# Nanobody variants against an IDEAL domain-containing protein

The surface this nanobody covers is a patchwork of strands, loops and a stretch of helix, where aromatic and aliphatic side chains lie among charged ones. It belongs to an IDEAL domain-containing protein from Bacillota.

Target sequence: MKDYAIYKNNLYRLNVSNNKLKLISNSNESIKYGFKELKFEQGFVSKVIYIKEVDINEVEMAYKLQYKVIYKEKEFVPWAIGKFILEINKIPLGTNDEKEARNYGFEKMEQFVFKKEVPIEEVDALIEIKEFILEFQNMDEKVARIEQKDIRSYLKNLLE

Starting nanobody: EVQLVESGGGLVQPGGSLRLSCAASGFTFVFPLMGWFRQAPGQEREFVAWIVWSTGKTYYSDSAKGRFTISRDNAKNTVYLQMNSLKPEDTGVYFCAKPDVDSESFKPHRSWGQGTQVTVSS

Here is the predicted structure of the unmutated complex.
């Protein structure tokens, strides 16, 4: 589950570790906002990110993202949500319920685990749930419904 | 990437107990399961238990129910398997597992740890 923060009116990925808050950006434009370049290796590739350590009092908002998917008028938990969906044109759904899996044509992966990859065009909506964290944890979660026609645009703009 | 590290295996006498641990890191928990599988030599890997990350709901195989307990420590991002009343047929490598997305095909699959050996013998 990915953490996010709003800092100086911009949205960033957030890493919270040992009472330290680090903003993470994939854009070299972040250097002009005081971010530092960090190079590291992930598998077979070198990756460059931009990091800035901040204090909690500099953070305007912080939250985690969760998702639900409305498919055939029923709410499902997605396996994952990300830009990869734009490449495969399908949203991977999951369920633990055998009767639900049978009724909606899910494939058994293992005992109590069922999967189905659903074309984006068959998804009614994506439900985005912001669960506020850190000093903001007492705020009610914020729920947004992304209609089918807007799912691709939403994913294109998703900060990963 | 999700990384899963098992520990706590060992040699124990029949009727004994062991507690396995699985520390998780580098995760995106959109589909909220973690669990355990086991594999005896020459056999297929079999399901032992699942726990739902968000609710704590648990699922067990028939062979584990009543003897094994899966639990989670939210503060440590760790899942445990308490194994009691161990029998020789429980011998095998125990793998921590999490539903994931394949890095190349982006299809649903399972991430595994390296495994921890459990041996139940007199």
């Amino acid at each position: 589950m990915k953490d996010y923060a709003i800092y100086k009116n911009n949205l960033y990925r957030l890493n919270v570790s040992n009472n330290k808050l680090k903003l993470i950006s994939n854009s070299n434009e972040s250097i002009k906002y005081g971010f530092k370049e960090l190079k590291f290796e992930q598998g077979f590739v070198s990756k460059v990110i931009y990091i800035k350590e901040v204090d909690i009092n500099e953070v305007e908002m912080a939250y985690k993202l969760q998702y639900k998917v409305i498919y055939k008028e029923k709410e499902f938990v997605p396996w994952a949500i990300g830009k990869f969906i734009l490449e495969i044109n399908k949203i991977p759904l999951g369920t633990n319920d055998e009767k639900e899996a049978r009724n909606y044509g899910f494939e058994k992966m293992e005992q109590f685990v069922f999967k189905k990859e659903v074309p984006i065009e068959e998804v009614d909506a994506l439900i985005e749930i912001k669960e506020f964290i850190l000093e903001f944890q007492n705020m009610d979660e914020k729920v947004a419904r992304i209609e089918q026609k807007d799912i691709r645009s939403y994913l294109k703009n998703l900060l990963e | 990437e999700v990384q899963l590290v098992e520990s706590g295996g060992g040699l124990v006498q029949p009727g004994g107990s062991l507690r396995l641990s699985c520390a998780a890191s580098g995760f995106t928990f959109v589909f909220p399961l973690m669990g355990w599988f086991r594999q005896a030599p020459g056999q297929e890997r079999e399901f032992v238990a699942w726990i739902v990350w968000s609710t704590g709901k648990t699922y067990y195989s028939d062979s584990a129910k009543g003897r094994f307990t899966i639990s989670r420590d939210n503060a440590k991002n760790t899942v445990y398997l308490q194994m009691n009343s161990l029998k020789p047929e429980d011998t095998g490598v125990y793998f921590c597992a999490k539903p994931d997305v394949d890095s190349e095909s982006f299809k649903p699959h399972r991430s595994w740890g390296q495994g921890t050996q459990v041996t139940v013998s007199s």

Every structure here is predicted, and every binding outcome is inferred from those models rather than measured. Residues are numbered sequentially along each chain, not by an antibody scheme. Each variant is compared with its parent, the best design up to that point.

## F29I+L33H+R110I

What happens when F29I and L33H in CDR1 join R110I in CDR3?

Computed binding goes up sharply, and this variant becomes the parent. Binder Arg110 forms a salt bridge with target Glu110, whereas isoleucine lies against target Trp79, Met109, Glu110 and Val113, which suggests a site suited to a nonpolar side chain. Both old CDR1 residues only graze the target. Now binder His33 hydrogen-bonds to the backbone of target Pro78, and binder Ile29 meets target Phe84. The pose also shifts, and no single mutation can take the credit.

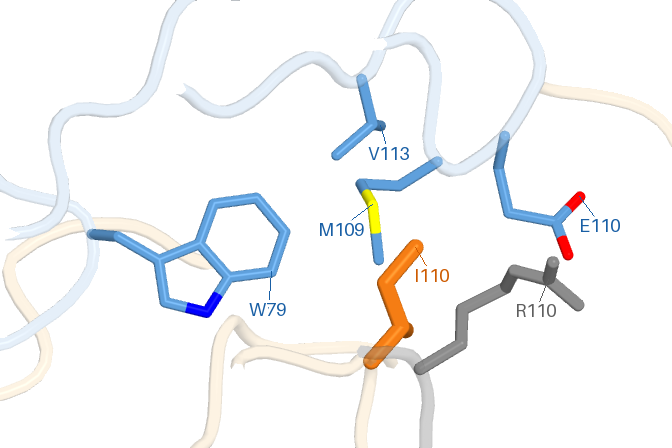
R110I is shown with the old side chain in gray, the new in orange, and target Trp79, Met109, Glu110 and Val113 in blue. Dashes in these pictures mark polar contacts in a single prediction; the text counts only contacts that most of the models share.

## P32F+P99N+H109K

How does P32F in CDR1 fare with P99N and H109K in CDR3?

The combination is expected to reduce affinity greatly. In the parent, Pro32 rests on target Val77 and Pro78, and Pro99 on target Trp79, while His109 makes little contact. The variant cannot be placed reliably, but losing two rigid prolines may unsettle the binding loops.

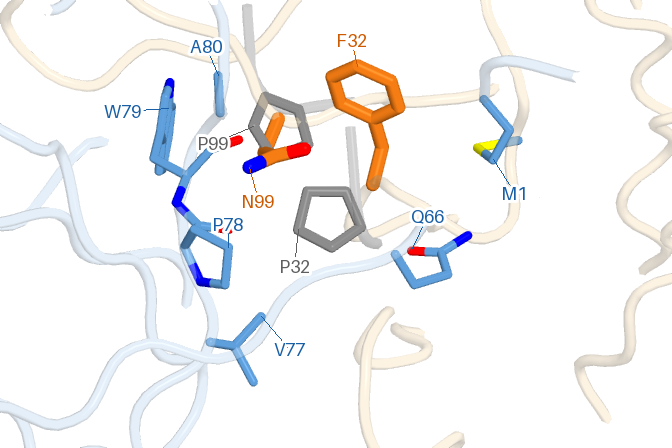
P32F+P99N is overlaid on the parent's pose near target Val77, Pro78 and Trp79.

## S54W+P99Y+P108K

What do S54W in CDR2 and P99Y and P108K in CDR3 do together?

Computed binding goes down steeply. The parent's Ser54 touches target Gln66, and both its prolines lie against target Trp79, with Pro108 also reaching target Lys115 and Glu117. All three replacements are larger, so crowding is plausible, though there is no dependable pose to confirm it.

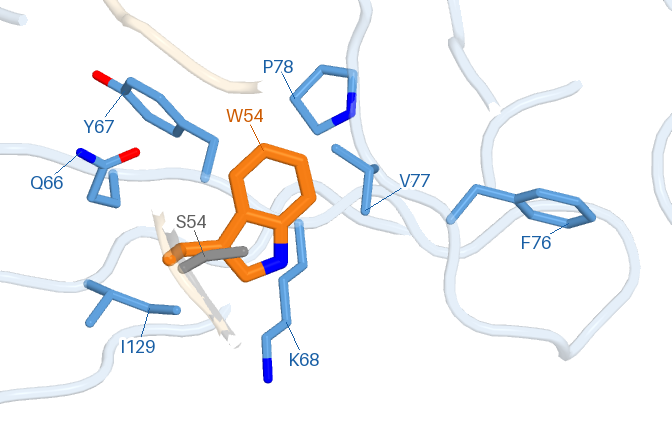
S54W is overlaid on the parent's pose beside target Gln66, Tyr67 and Lys68.

## F31Y+V101G+F106S

What follows from F31Y in CDR1 plus V101G and F106S in CDR3?

Affinity is expected to fall a long way, and no convincing complex emerges. The parent's Phe31 touches target Ala80, while its Val101 and Phe106 cover Phe84 on the target helix. Glycine and serine probably strip away this hydrophobic cover, although the tyrosine's added hydroxyl could also matter.

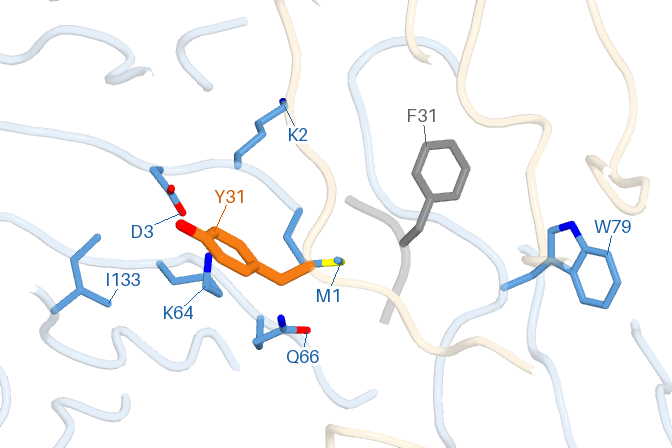
F31Y is laid onto the parent's pose near target Met1, Gln66 and Trp79.

## W50I+P108D+I110Y

How does the design respond to W50I in CDR2 with P108D and I110Y in CDR3?

Computed binding drops heavily, and the pose shifts. Binder Ile50 touches target Phe112 but cannot make tryptophan's hydrogen bond to target Asn96. Binder Asp108 loses proline's contacts, perhaps repelled by target Glu117, and binder Tyr110 keeps target Glu110 and Val113 but gives up Trp79 and Met109. Any of these losses could contribute.

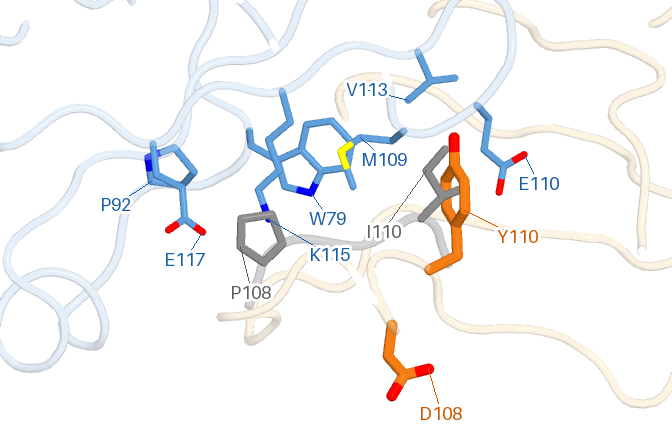
I110Y and P108D appear with target Trp79, Met109, Glu110, Val113 and Glu117.

## P32Y

What does P32Y do alone in CDR1?

This one mutation is expected to reduce affinity severely, and it leaves no trustworthy pose. Proline's compact ring probably fits against target Val77 and Pro78, or shapes CDR1, in a way tyrosine cannot.

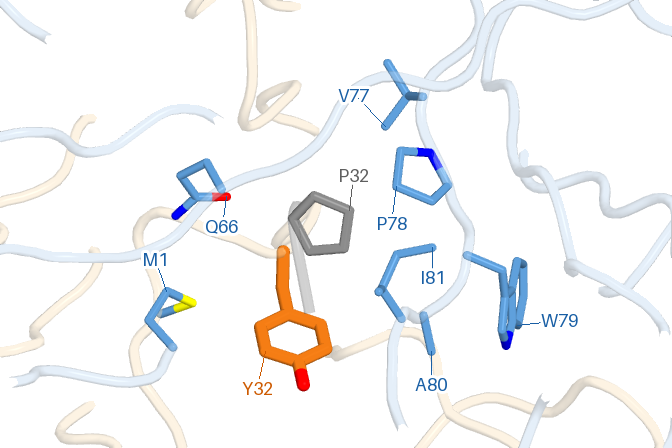
P32Y is overlaid on the parent's pose beside target Val77, Pro78 and Trp79.

## V30G

What if V30G removes a CDR1 side chain?

Computed binding goes down. The parent's Val30 leans on target Tyr67 and shares a backbone hydrogen bond with target Ile81, whereas glycine only brushes the surface. Glycine can form backbone hydrogen bonds too, so the loss may reflect a looser loop as well as missing packing.

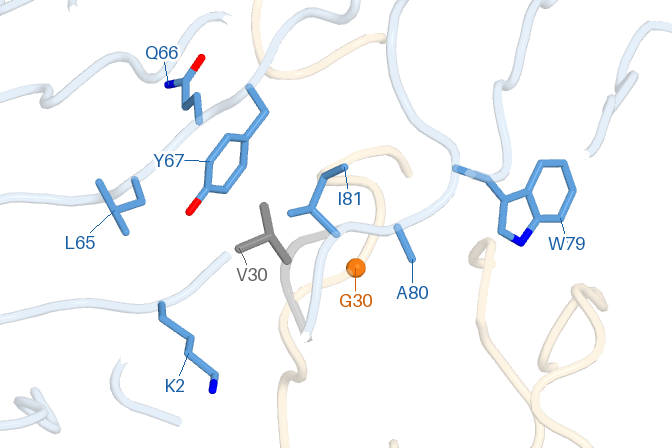
V30G is shown with target Tyr67, Trp79, Ala80 and Ile81.

## M34W

Does M34W in CDR1 make a difference?

It is expected to reduce affinity. Neither side chain keeps a steady contact with the target, so the contacts do not explain the result.

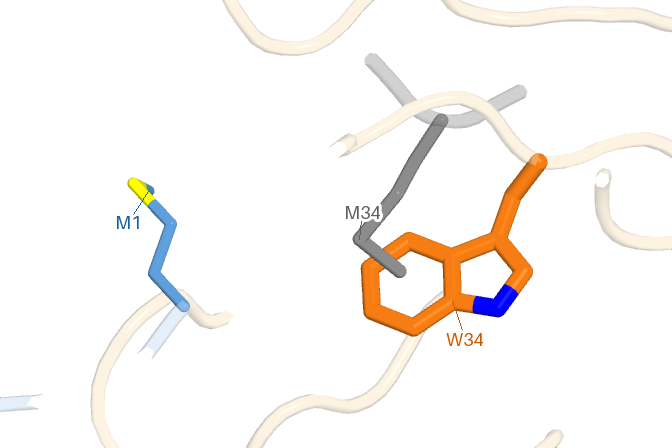
M34W is shown with target Met1.

## V101I+S105T+F106L

Where do V101I, S105T and F106L, all in CDR3, leave the design?

Computed binding stays about level, and the parent is kept. Binder Leu106 covers target Phe84, Glu87 and Ile88 as phenylalanine does, suggesting that an aromatic ring is optional. Binder Ile101 retains target Phe84 and adds Trp79 and Ala80, while binder Thr105 has no steady partner. The pose shifts and hydrogen bonds to target Asn96 and Gln111 disappear, possibly offsetting the gains.

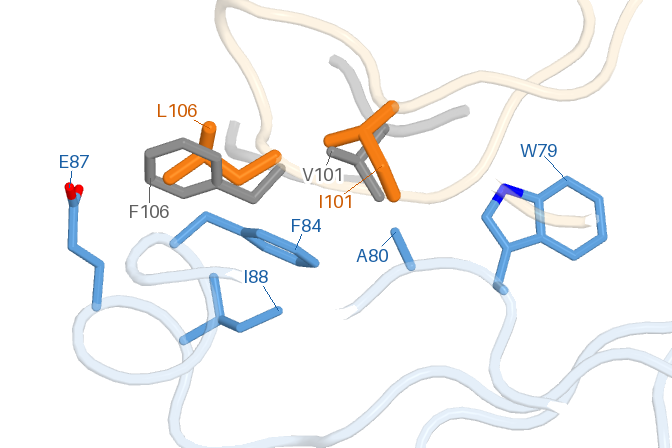
F106L and V101I appear with target Trp79, Ala80, Phe84, Glu87 and Ile88.

## P32N+P99L+F106L

What comes of combining P32N in CDR1 with P99L and F106L in CDR3?

A large fall in computed binding follows, with no reliable placement. Since the previous variant tolerates Leu106, the likelier cause is losing the prolines that sit against target Val77, Pro78 and Trp79.

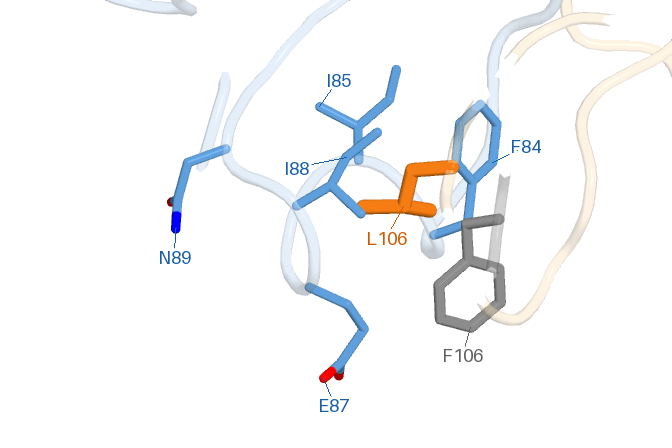
F106L is laid onto the parent's pose near target Phe84, Glu87 and Ile88.

## W50V+W53S+P99T

How do W50V and W53S in CDR2 work alongside P99T in CDR3?

They are expected to reduce affinity greatly, and the pose becomes uncertain. The parent's Trp50 contacts target Asn96 and Val113, and its Trp53 contacts target Met1 and Gln66. Small side chains probably cannot span these surfaces, but the loss of binder Pro99 clouds the attribution.

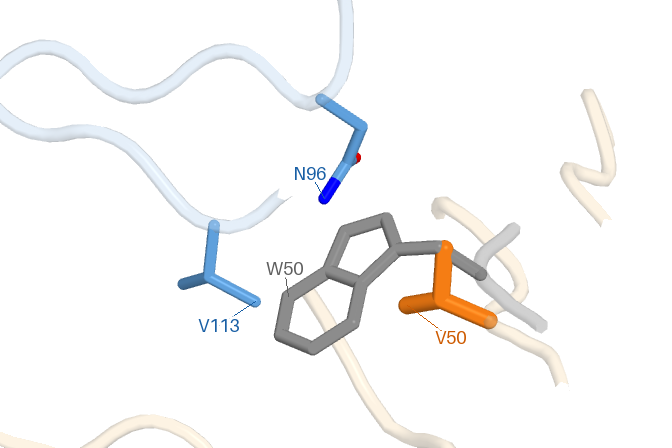
W50V is shown with target Asn96 and Val113.

## F31I+P99V+P108Y

What is the effect of F31I in CDR1 with P99V and P108Y in CDR3?

Computed binding goes far down, with no credible pose. The mutations replace the parent's Phe31 at target Ala80 and both CDR3 prolines at target Trp79. The new residues are largely hydrophobic, hinting that shape or backbone restraint matters beyond nonpolar character.

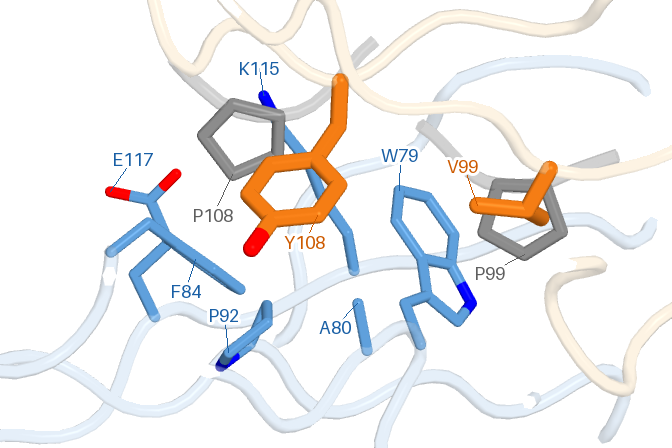
P108Y and P99V appear with target Trp79, Lys115 and Glu117.

## F27E

What happens when F27E puts a negative charge in CDR1?

Expected affinity is reduced. Binder Glu27 trades phenylalanine's packing against target Met1 for a salt bridge with target Arg13. The pose shifts, and binder Trp50 exchanges its hydrogen bond to target Asn96 for one to the backbone of target Gln111. The new contacts apparently do not repay those lost.

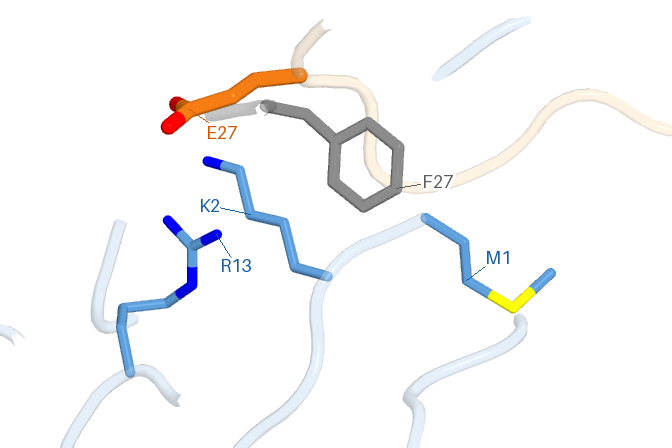
F27E is shown with target Met1, Lys2 and Arg13.

## I29S

How does I29S, a smaller and polar choice in CDR1, compare?

It is expected to enhance affinity, and this variant becomes the parent. Binder Ile29 lies against target Phe84, whereas serine only skims target Arg13 and Asn15. These contacts do not explain the gain, though the change of neighbors suggests that CDR1 settles differently.

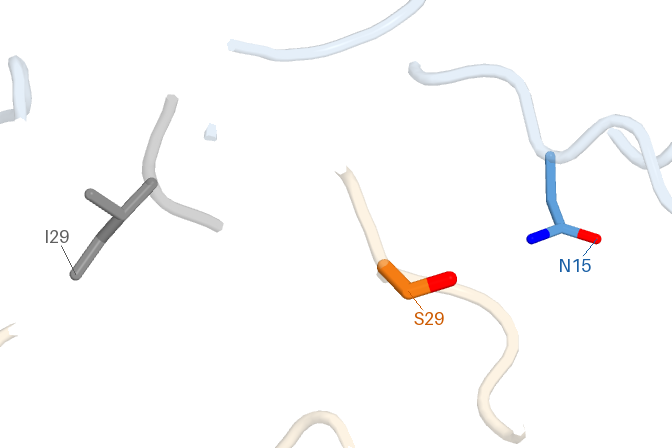
I29S is shown near target Asn15, with the earlier binder laid onto the variant's pose.

## V30A

What does trimming CDR1 with V30A do?

Computed binding is essentially unchanged, so valine stays. In this parent, Val30 touches target Met1 and Lys2, and alanine retains the Met1 contact. A methyl group may be enough here, although the glycine variant comes from a different parent and is not directly comparable.

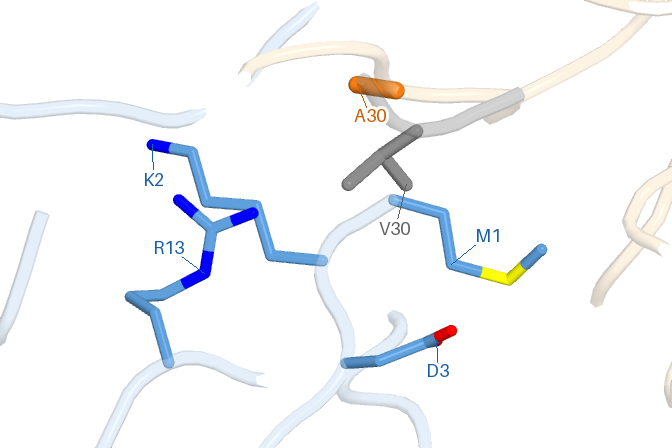
V30A is shown with target Met1, Lys2, Asp3 and Arg13.

## Y59G

What results from Y59G in CDR2?

Computed binding goes down sharply. Binder Tyr59 rests against target Asn96, while glycine makes no steady contact. Binder Trp50 also loses its hydrogen bond to that asparagine, and CDR1 contacts change, so the tyrosine ring may brace more than its own patch.

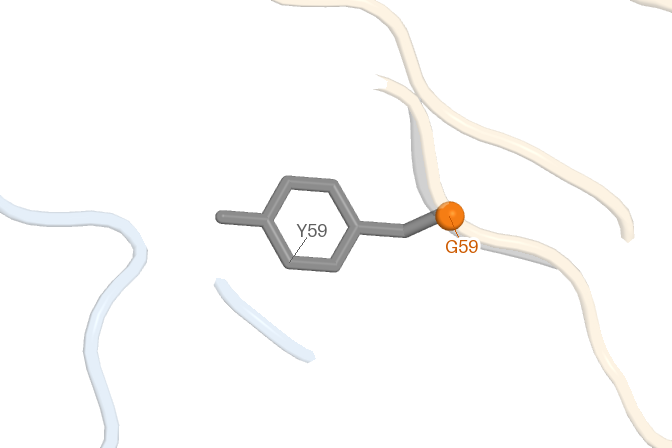
Y59G is shown with the parent laid onto the variant's pose.

## The resulting design

The best design overall carries F29S+L33H+R110I relative to the start. Its computed binding is far higher, and its interface is predicted with moderate confidence.

Final sequence: EVQLVESGGGLVQPGGSLRLSCAASGFTSVFPHMGWFRQAPGQEREFVAWIVWSTGKTYYSDSAKGRFTISRDNAKNTVYLQMNSLKPEDTGVYFCAKPDVDSESFKPHISWGQGTQVTVSS

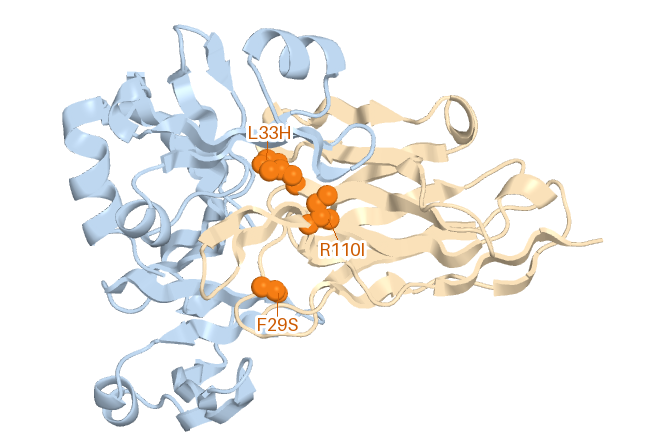
The whole complex shows the target in pale blue and the binder in pale orange, with the side chains changed by F29S+L33H+R110I as orange spheres.

## What does this target want from a binder?

The predictions favor compact, nonpolar packing around the target loop from Val77 to Trp79. Binder Pro99, Pro108 and Ile110 surround the tryptophan, and binder His33 supplies a hydrogen bond to the loop's backbone. Every variant replacing binder Pro32, Pro99 or Pro108 has much lower computed binding, though only Pro32 is tested alone.

At target Asn96, the models favor the binder's aromatic Trp50 and Tyr59, with the clearest evidence for the tyrosine. At the helix bearing target Phe84, they favor hydrophobic binder residues: valine or isoleucine at 101, and phenylalanine or leucine at 106. In CDR1, they prefer phenylalanine to glutamate at 27 and serine to isoleucine at 29, and accept valine or alanine at 30.

The predictions argue against replacing those three prolines, putting glycine at binder position 30 or 59, or placing tryptophan at 34. They also caution against giving up nonpolar packing for a salt bridge.